The target was a fertility inhibition FinO-like protein from Acaryochloris, possibly a single domain of it, and the binder was a 124-residue nanobody.

Target sequence: MATAANIQITCKISEIPKSKIVNGLVEFYLTENNQAVIVRVKPKQFKKLTDHQFEYWAASIVGKLGPVNARGFELLNPGIQVYPRKPKAGEAPNPSSNQTNPPSTGKKNLTEGVHFG

Starting nanobody: QVQLQESGGGLVQAGDSLRLSCAASGRTSSIVWMGWFRQAPGKEREFVAGIRVSSGSTHYADFVKGRFTISRDNVKNTVYLQMNSLKPEDTAVYYCAALALIVSGGINTLRLYWGQGTQVTVSS

In silico complex, binder last:
């Protein structure tokens, strides 16, 4: 439709969100200030977050405005793109795991057990 | 920032009509969607009706079944909810909501803003 008011929304993340499988899709929430953006993607799309080899990375999640709900809104037809970024001075590499891992102190998480942020 | 002010709530009898209004102020040019939610005691806030600002496209919850109509006055940045054939089950606080575009660091996102709510009570 030539008059469609399709709003393109870009969300940026640098950590892998906690997710669950719902009806064959990977579902996760991007939350900020008591607001949520609901994202549902095919598993192949979600694997882009886990299968890249960048130490310092960000991802864009792009979609159109979908249904509005009491916590925020859903993205329609979301896509994920991962890209490398330059670290800030003293920054540890991005975690490749769920944000529920406990923070660690002064050590790389691969050799010392718990996640360091 | 966006501010929203609802009006038009009240006490009515089953079968009556009410018209709710929501006036937006502040950064109104950034609003891309406006709508209505409601919350009955002990229940979660639920979607009622919404309208996309640019297209005028409207959407309704299934329970509306043609009884409510959302409309918008672009000049006044005001949305209305015409509620007809009201039932006791429609008793709730009705909240106006707006999604506004936020641009930060080259990233587009939307923030949801809420009014204070207006009470609608439908007696049998």
């Amino acid at each position: 439709m030539a008059t469609a008011a399709n709003i393109q929304i870009t969300c940026k993340i640098s950590e892998i969100p906690k997710s669950k499988i719902v009806n064959g899709l990977v579902e996760f929430y991007l939350t900020e200030n008591n607001q949520a953006v609901i994202v549902r993607v095919k598993p192949k799309q979600f694997k882009k977050l886990t299968d890249h080899q960048f130490e310092y990375w960000a991802a864009s999640i792009v979609g159109k405005l979908g249904p509005v709900n009491a916590r925020g809104f859903e993205l329609l037809n979301p896509g994920i793109q991962v890209y490398p970024r330059k670290p800030k001075a003293g920054e540890a590499p991005n975690p490749s795991s769920n944000q529920t891992n406990p923070p660690s102190t002064g050590k790389k998480n691969l050799t010392e057990g718990v996640h360091f942020g | 920032q966006v501010q929203l002010q609802e009006s038009g709530g009240g006490l009515v009898q089953a079968g009556d009509s009410l018209r709710l209004s929501c006036a937006a102020s502040g950064r109104t040019s950034s609003i891309v969607w406006m709508g209505w939610f409601r919350q009955a005691p002990g229940k979660e806030r639920e979607f009622v009706a919404g309208i996309r600002v640019s297209s005028g496209s409207t959407h309704y919850a299934d329970f509306v079944k043609g009884r409510f109509t959302i409309s918008r006055d672009n000049v006044k940045n005001t949305v209305y909810l015409q509620m007809n054939s009201l039932k006791p089950e429609d008793t709730a606080v009705y909240y106006c909501a707006a999604l506004a575009l936020i641009v930060s660091g080259g990233i587009n996102t939307l923030r949801l803003y809420w009014g204070q709510g207006t009470q609608v009570t439908v007696s049998s």

The site comprised strands around target residues 9–13, 30–37 and 65–73, with their adjoining loops. Initially, the nanobody's CDR3 residues Leu99 and Leu110 met a hydrophobic patch of target Ile9, Leu65 and Phe73, while Trp33 in CDR1 and the framework's Phe37 and Trp114 covered the target's Val68–Ala70 loop. Numbering is sequential along each chain, not by an antibody scheme.

All structures and effects here are a model's predictions, plausible but untested. Each candidate was made from, and compared with, the best design so far, called the reference. Edited residues are always the binder's.

## Candidate 1: positions 108 and 112

Changing asparagine 108 and leucine 112, both in CDR3, to phenylalanine decreased predicted affinity sharply. Asn108 had made no stable contact, while the Leu112 backbone had hydrogen-bonded to target Gln35. The model could no longer place the binder reliably. Either ring may have crowded the interface.

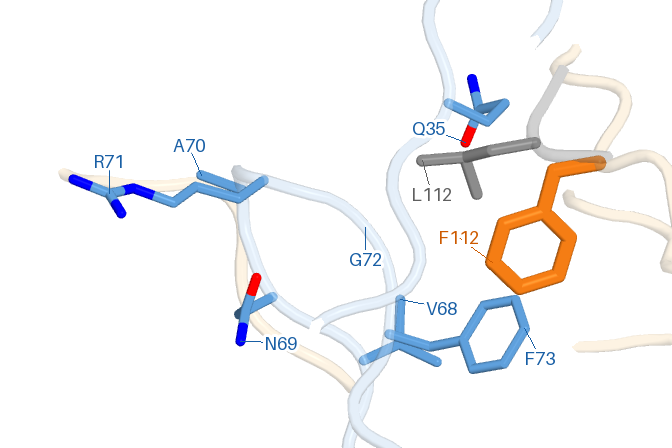
Leucine 112 to phenylalanine near target Gln35, Val68 and Phe73, with the old side chain gray, the new one orange and the target blue. These views use one predicted model apiece and draw its polar contacts as dashes; a bond that most other predictions lack is treated as absent in the text.

## Candidate 2: position 109

With threonine 109 changed to aspartate, predicted affinity increased. The threonine had no lasting partner, whereas the aspartate grazed target Gln8, Ile9 and Thr10, and the binder shifted. A carboxylate may suit the polar edge of that strand, though such light contact explained little. This became the reference.

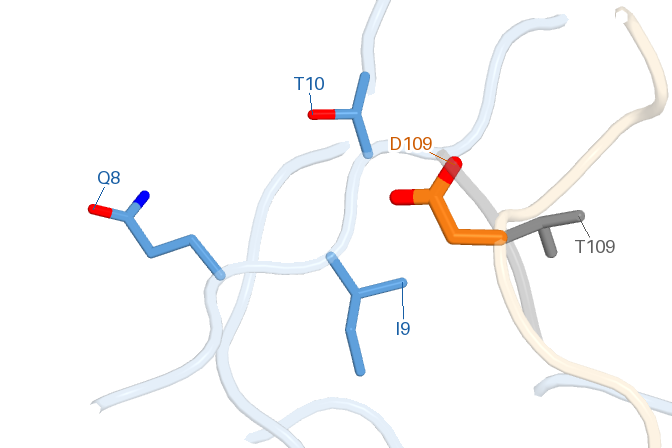
Threonine 109 to aspartate beside target Gln8, Ile9 and Thr10.

## Candidate 3: position 110

The edit of leucine 110 to valine was far inferior by the score. Valine kept leucine's packing against target Ile9 and Phe73 and its backbone hydrogen bond to Gln35. The binder moved, and its Leu112 gained contact with Gln35. These contacts did not explain the loss, although branching next to the backbone may have fitted poorly.

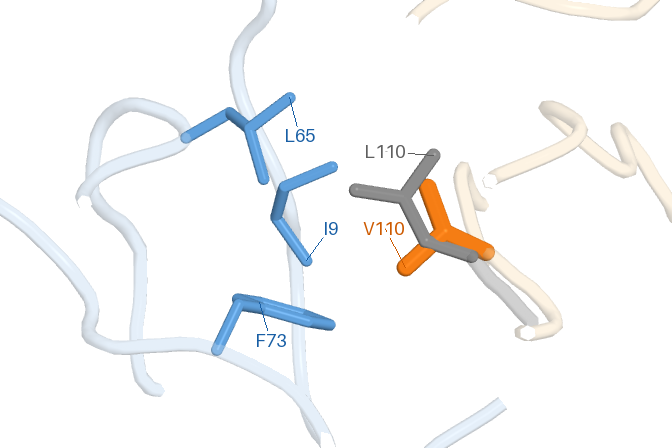
Leucine 110 to valine among target Ile9, Leu65 and Phe73.

## Candidate 4: positions 52 and 107

Editing arginine 52 to asparagine and isoleucine 107 to tyrosine brought a large decrease in predicted affinity. Arg52, in CDR2, had lain against target Leu65 and hydrogen-bonded to its backbone. Ile107 had touched target Cys11 and paired backbones with Lys12. No dependable binding mode remained. Asparagine may have been too short, or tyrosine too bulky.

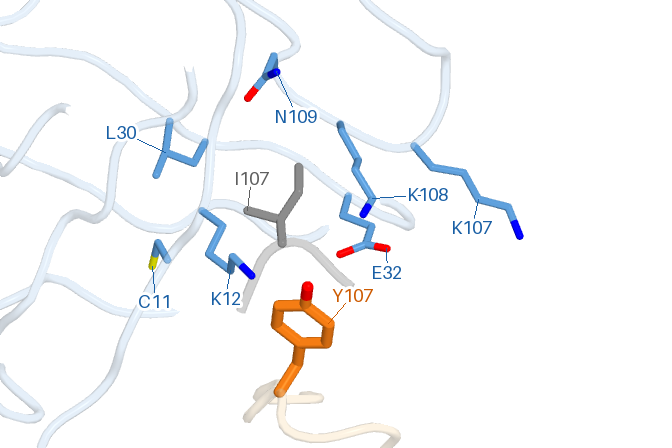
Isoleucine 107 to tyrosine, overlaid on the reference pose near target Cys11, Lys12, Leu30 and Glu32.

## Candidate 5: position 99

Trimming leucine 99 to alanine made the candidate much inferior by the score. The leucine had rested on target Leu65 and Phe73, and without it the binder's placement became uncertain. This lone edit suggested that the patch needed a hydrophobic side chain with more reach than a methyl group.

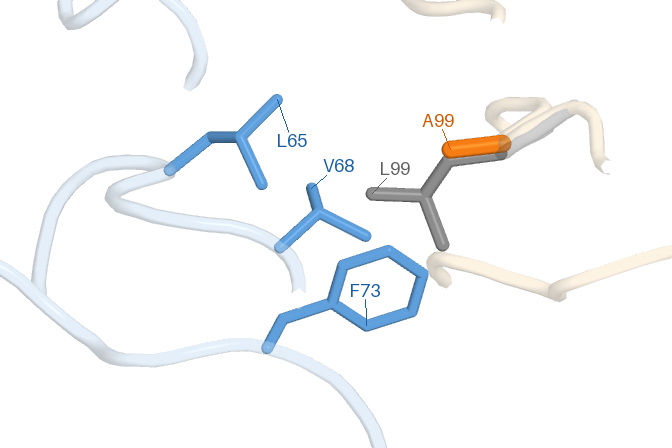
Leucine 99 to alanine facing target Leu65, Val68 and Phe73.

## Candidate 6: positions 33 and 110

When tryptophan 33 to tyrosine accompanied leucine 110 to valine, predicted affinity decreased steeply. Trp33 had covered target Val68, and Leu110 had met Ile9 and Phe73, but the model now found no convincing complex. Valine was already costly alone, so the effect of the smaller aromatic ring remained unknown.

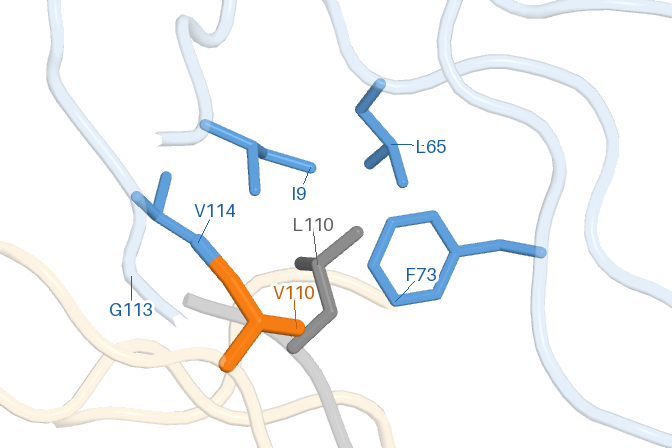
Leucine 110 to valine near target Ile9, Leu65 and Phe73.

## Candidate 7: positions 110 and 111

Leucine 110 to alanine, together with arginine 111 to glutamine, increased predicted affinity greatly. Alanine retained the contacts with target Ile9, Phe73 and Gln35. Where arginine had only brushed Gln35, glutamine hydrogen-bonded to target Asn33 and its backbone, as suits an amide that can both donate and accept.

Binder Leu101 and Asp109 also gained packing against target Ile7 and Ile9, respectively, and Asn108 gained a backbone hydrogen bond with Glu32. Alanine may have let CDR3 settle closer, but neither edit was tested alone. Both entered the reference.

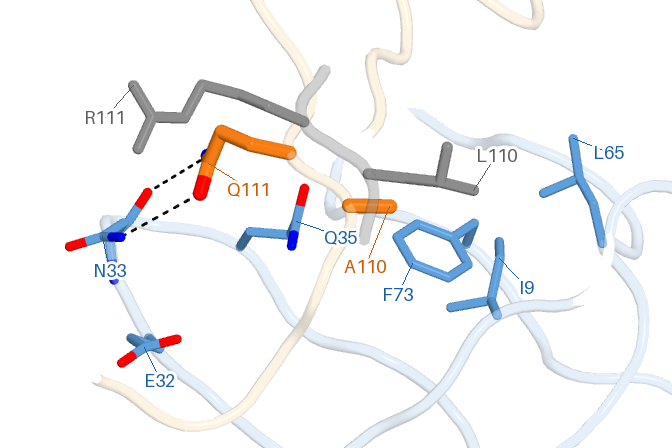
Leucine 110 to alanine and arginine 111 to glutamine, with target Ile9, Asn33, Gln35 and Phe73.

## Candidate 8: position 107

Swapping isoleucine 107 to methionine left predicted affinity essentially unchanged. Methionine preserved the backbone hydrogen bonds with target Lys12 and Glu32 and the packing against Leu30 and Glu32. It also reached the target's Ile13 and Lys107, while binder Asn108 met Cys11. The extra contacts brought no evident benefit, and the reference kept isoleucine.

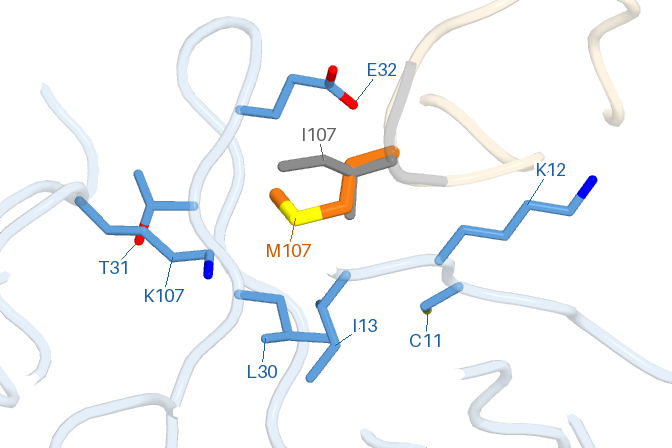
Isoleucine 107 to methionine among target Lys12, Ile13, Leu30, Glu32 and Lys107.

## Candidate 9: positions 101 and 109

The candidate pairing leucine 101 to tryptophan with aspartate 109 to leucine was far inferior by the score. Residue 101, in CDR3, switched from target Ile7 to Ile9. Asp109 had lain along target Ile9 and Thr10, hydrogen-bonding to the Thr10 backbone through both main chain and side chain; leucine merely skimmed Thr10 and Glu32. Binder Gln111 also lost its bonds to Asn33. Removing the carboxylate plausibly loosened the loop, though the bulky tryptophan could have too.

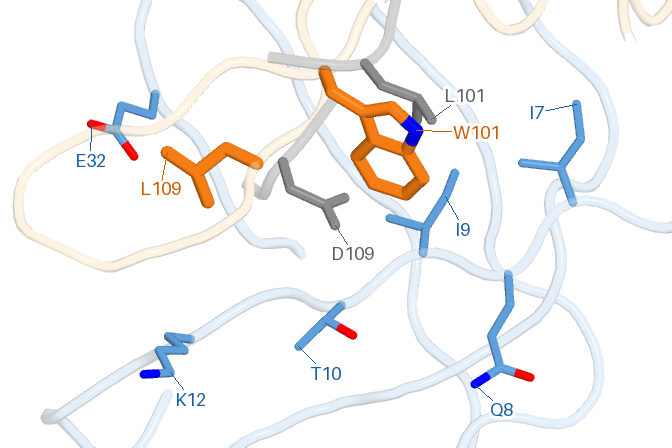
Aspartate 109 to leucine and leucine 101 to tryptophan along target Ile7, Ile9 and Thr10.

## Candidate 10: positions 33 and 101

Predicted affinity decreased greatly on changing tryptophan 33 to alanine and leucine 101 to phenylalanine. Trp33 had spanned target Leu65 and Val68, and Leu101 had touched Ile7. The complex was now too uncertain to interpret. Losing the indole's broad hydrophobic face was a possible cause, inseparable from adding a ring at 101.

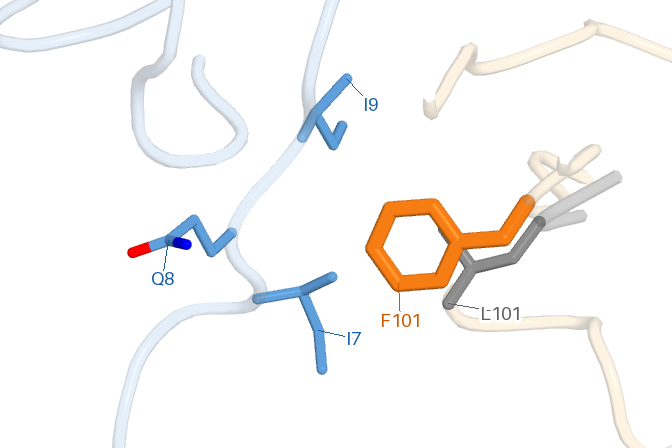
Leucine 101 to phenylalanine, overlaid on the reference pose by target Ile7, Gln8 and Ile9.

## Candidate 11: position 112

On its own, leucine 112 to glycine caused a large decrease in predicted affinity. The leucine had combined a backbone hydrogen bond to target Gln35 with packing against Val68, and its removal left no well-defined pose. Glycine could still offer that bond, so lost packing or added flexibility seemed the likelier cause.

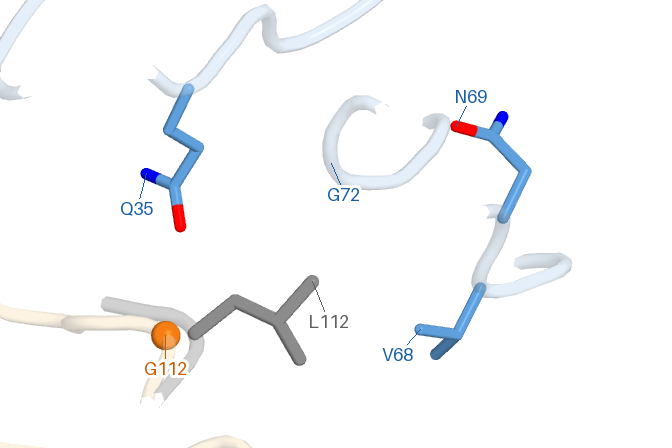
Leucine 112 to glycine, overlaid on the reference pose near target Gln35, Val68 and Gly72.

## Candidate 12: positions 101 and 106

Leucine 101 to isoleucine plus glycine 106 to glutamate proved much inferior by the score. Residue 101 again traded target Ile7 for Ile9. Gly106, in CDR3, had lightly touched target Lys12 and Glu32; glutamate only grazed Lys12. The binder shifted, and its Ile107 lost both backbone hydrogen bonds and its contact with Leu30. Repulsion from Glu32 may have displaced the loop, but isoleucine could also have contributed.

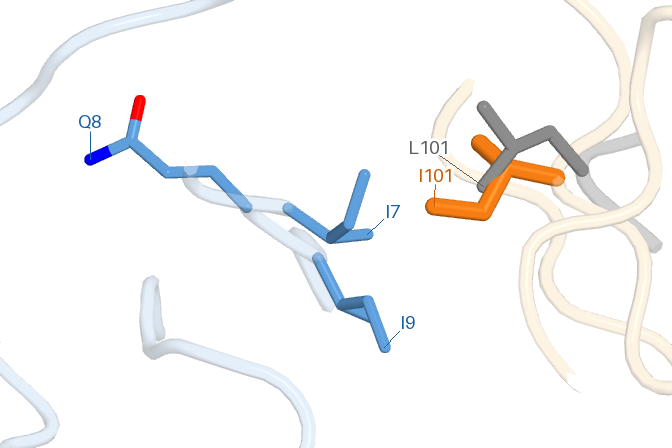
Leucine 101 to isoleucine beside target Ile7, Gln8 and Ile9.

## Candidate 13: positions 52 and 110

Changing arginine 52 to glycine and alanine 110 to leucine decreased predicted affinity substantially. Residue 52 gave up target Leu65 for a main-chain hydrogen bond with Ala4. Leucine made the same contacts as alanine, but binder Leu101, Asn108 and Asp109 lost their packing against target Ile7, Val37 and Ile9, respectively. This fitted the idea that leucine held CDR3 away from the surface, although the missing arginine might equally explain the result.

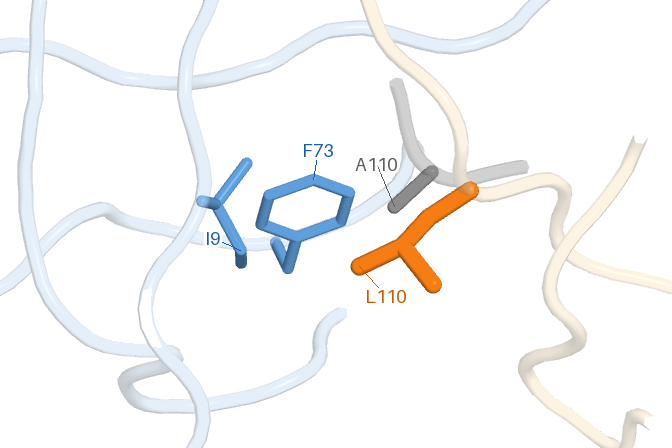
Alanine 110 to leucine against target Ile9 and Phe73.

## Candidate 14: position 52

Arginine 52 to tyrosine was about level with the reference by the score. Tyrosine still lay against target Leu65, added contact with Ala5, and hydrogen-bonded to the backbone of Thr3 instead of Leu65. Binder Leu101 lost touch with Ile7. A positive charge thus appeared dispensable here, but the reference retained arginine.

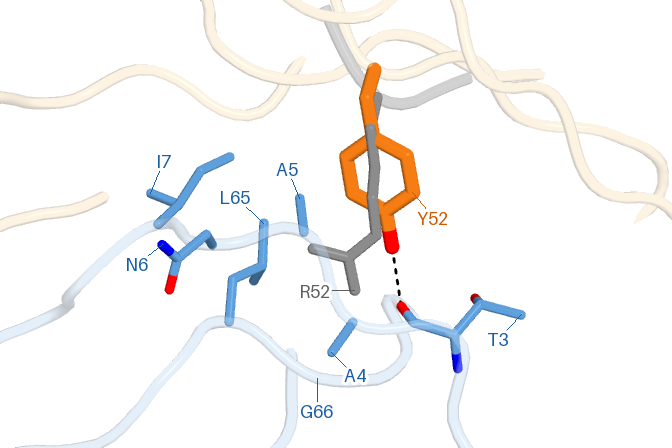
Arginine 52 to tyrosine near target Thr3, Ala5 and Leu65.

## Candidate 15: positions 106 and 108

Predicted affinity increased when glycine 106 and asparagine 108 both went to serine. Ser106 formed a hydrogen bond to target Asn33 that glycine had lacked. Asn108 had packed against target Val37 and made a backbone hydrogen bond with Glu32, whereas Ser108 sat lightly among several residues, including Ile9, Cys11, Val37 and Phe73. Binder Leu101 lost its Ile7 contact. The new bond, an easier fit at 108, or both may have helped, and the pair was carried forward.

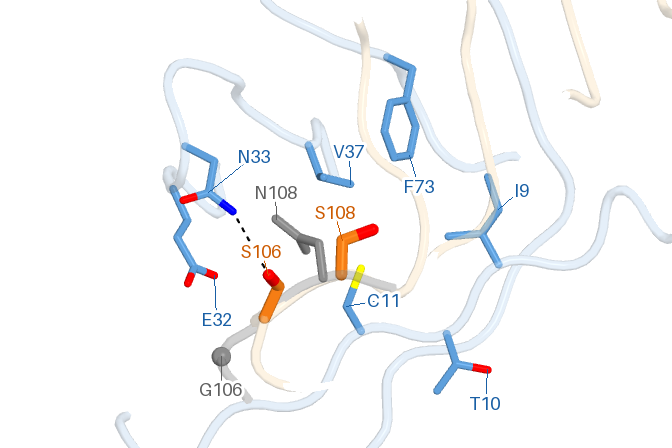
Asparagine 108 to serine and glycine 106 to serine, with target Cys11, Glu32, Asn33 and Val37.

## Candidate 16: positions 105 and 112

Combining glycine 105 to phenylalanine with leucine 112 to proline was far inferior by the score. Gly105, in CDR3, had no persistent contact, while Leu112 had met target Val68 and Gly72 and bonded to Gln35 through its backbone. No reliable docking emerged. Proline lacks an amide hydrogen and may have disrupted that bond, though replacing glycine could also have strained the loop.

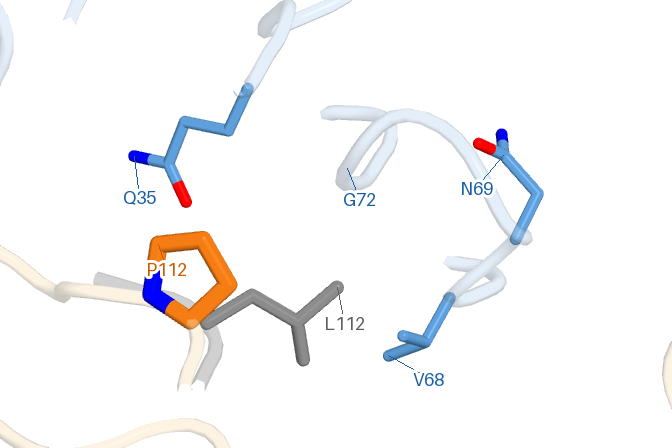
Leucine 112 to proline, overlaid on the reference pose near target Gln35, Val68 and Gly72.

## What the predictions favored

Candidate 15 was the best overall, far superior to the start by the score and with a confidently modelled interface. Its retained edits, all in CDR3, gave Ser106, Ser108, Asp109, Ala110 and Gln111.

Final nanobody: QVQLQESGGGLVQAGDSLRLSCAASGRTSSIVWMGWFRQAPGKEREFVAGIRVSSGSTHYADFVKGRFTISRDNVKNTVYLQMNSLKPEDTAVYYCAALALIVSGSISDAQLYWGQGTQVTVSS

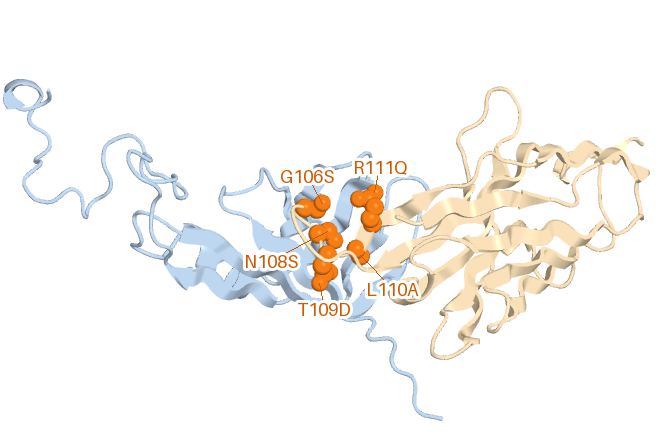
The final complex, with the target pale blue, the binder pale orange and side chains that differ from the start as orange spheres.

The predictions favored hydrophobic cover for target Leu65, Val68 and Phe73, most clearly from the binder's leucines at 99 and 112. Trp33, Phe37 and Trp114 also covered the target's Val68–Ala70 loop, though their individual importance was not isolated. Position 52 accepted arginine or tyrosine, both long enough to touch Leu65 and donate a hydrogen bond.

Along the target's strands, the model preferred a CDR3 held by backbone hydrogen bonds, with isoleucine or methionine at 107 against Leu30 and aspartate at 109 beside Thr10. Small residues at 108 and 110, and neutral polar ones at 106 and 111 facing target Asn33, were favored as parts of paired edits.

The clearest things to avoid were alanine at 99, glycine at 112 and valine at 110. New aromatics in CDR3, glutamate at 106, leucine at 109, proline at 112 and short side chains at 33 or 52 were also suspect, but appeared only alongside other edits.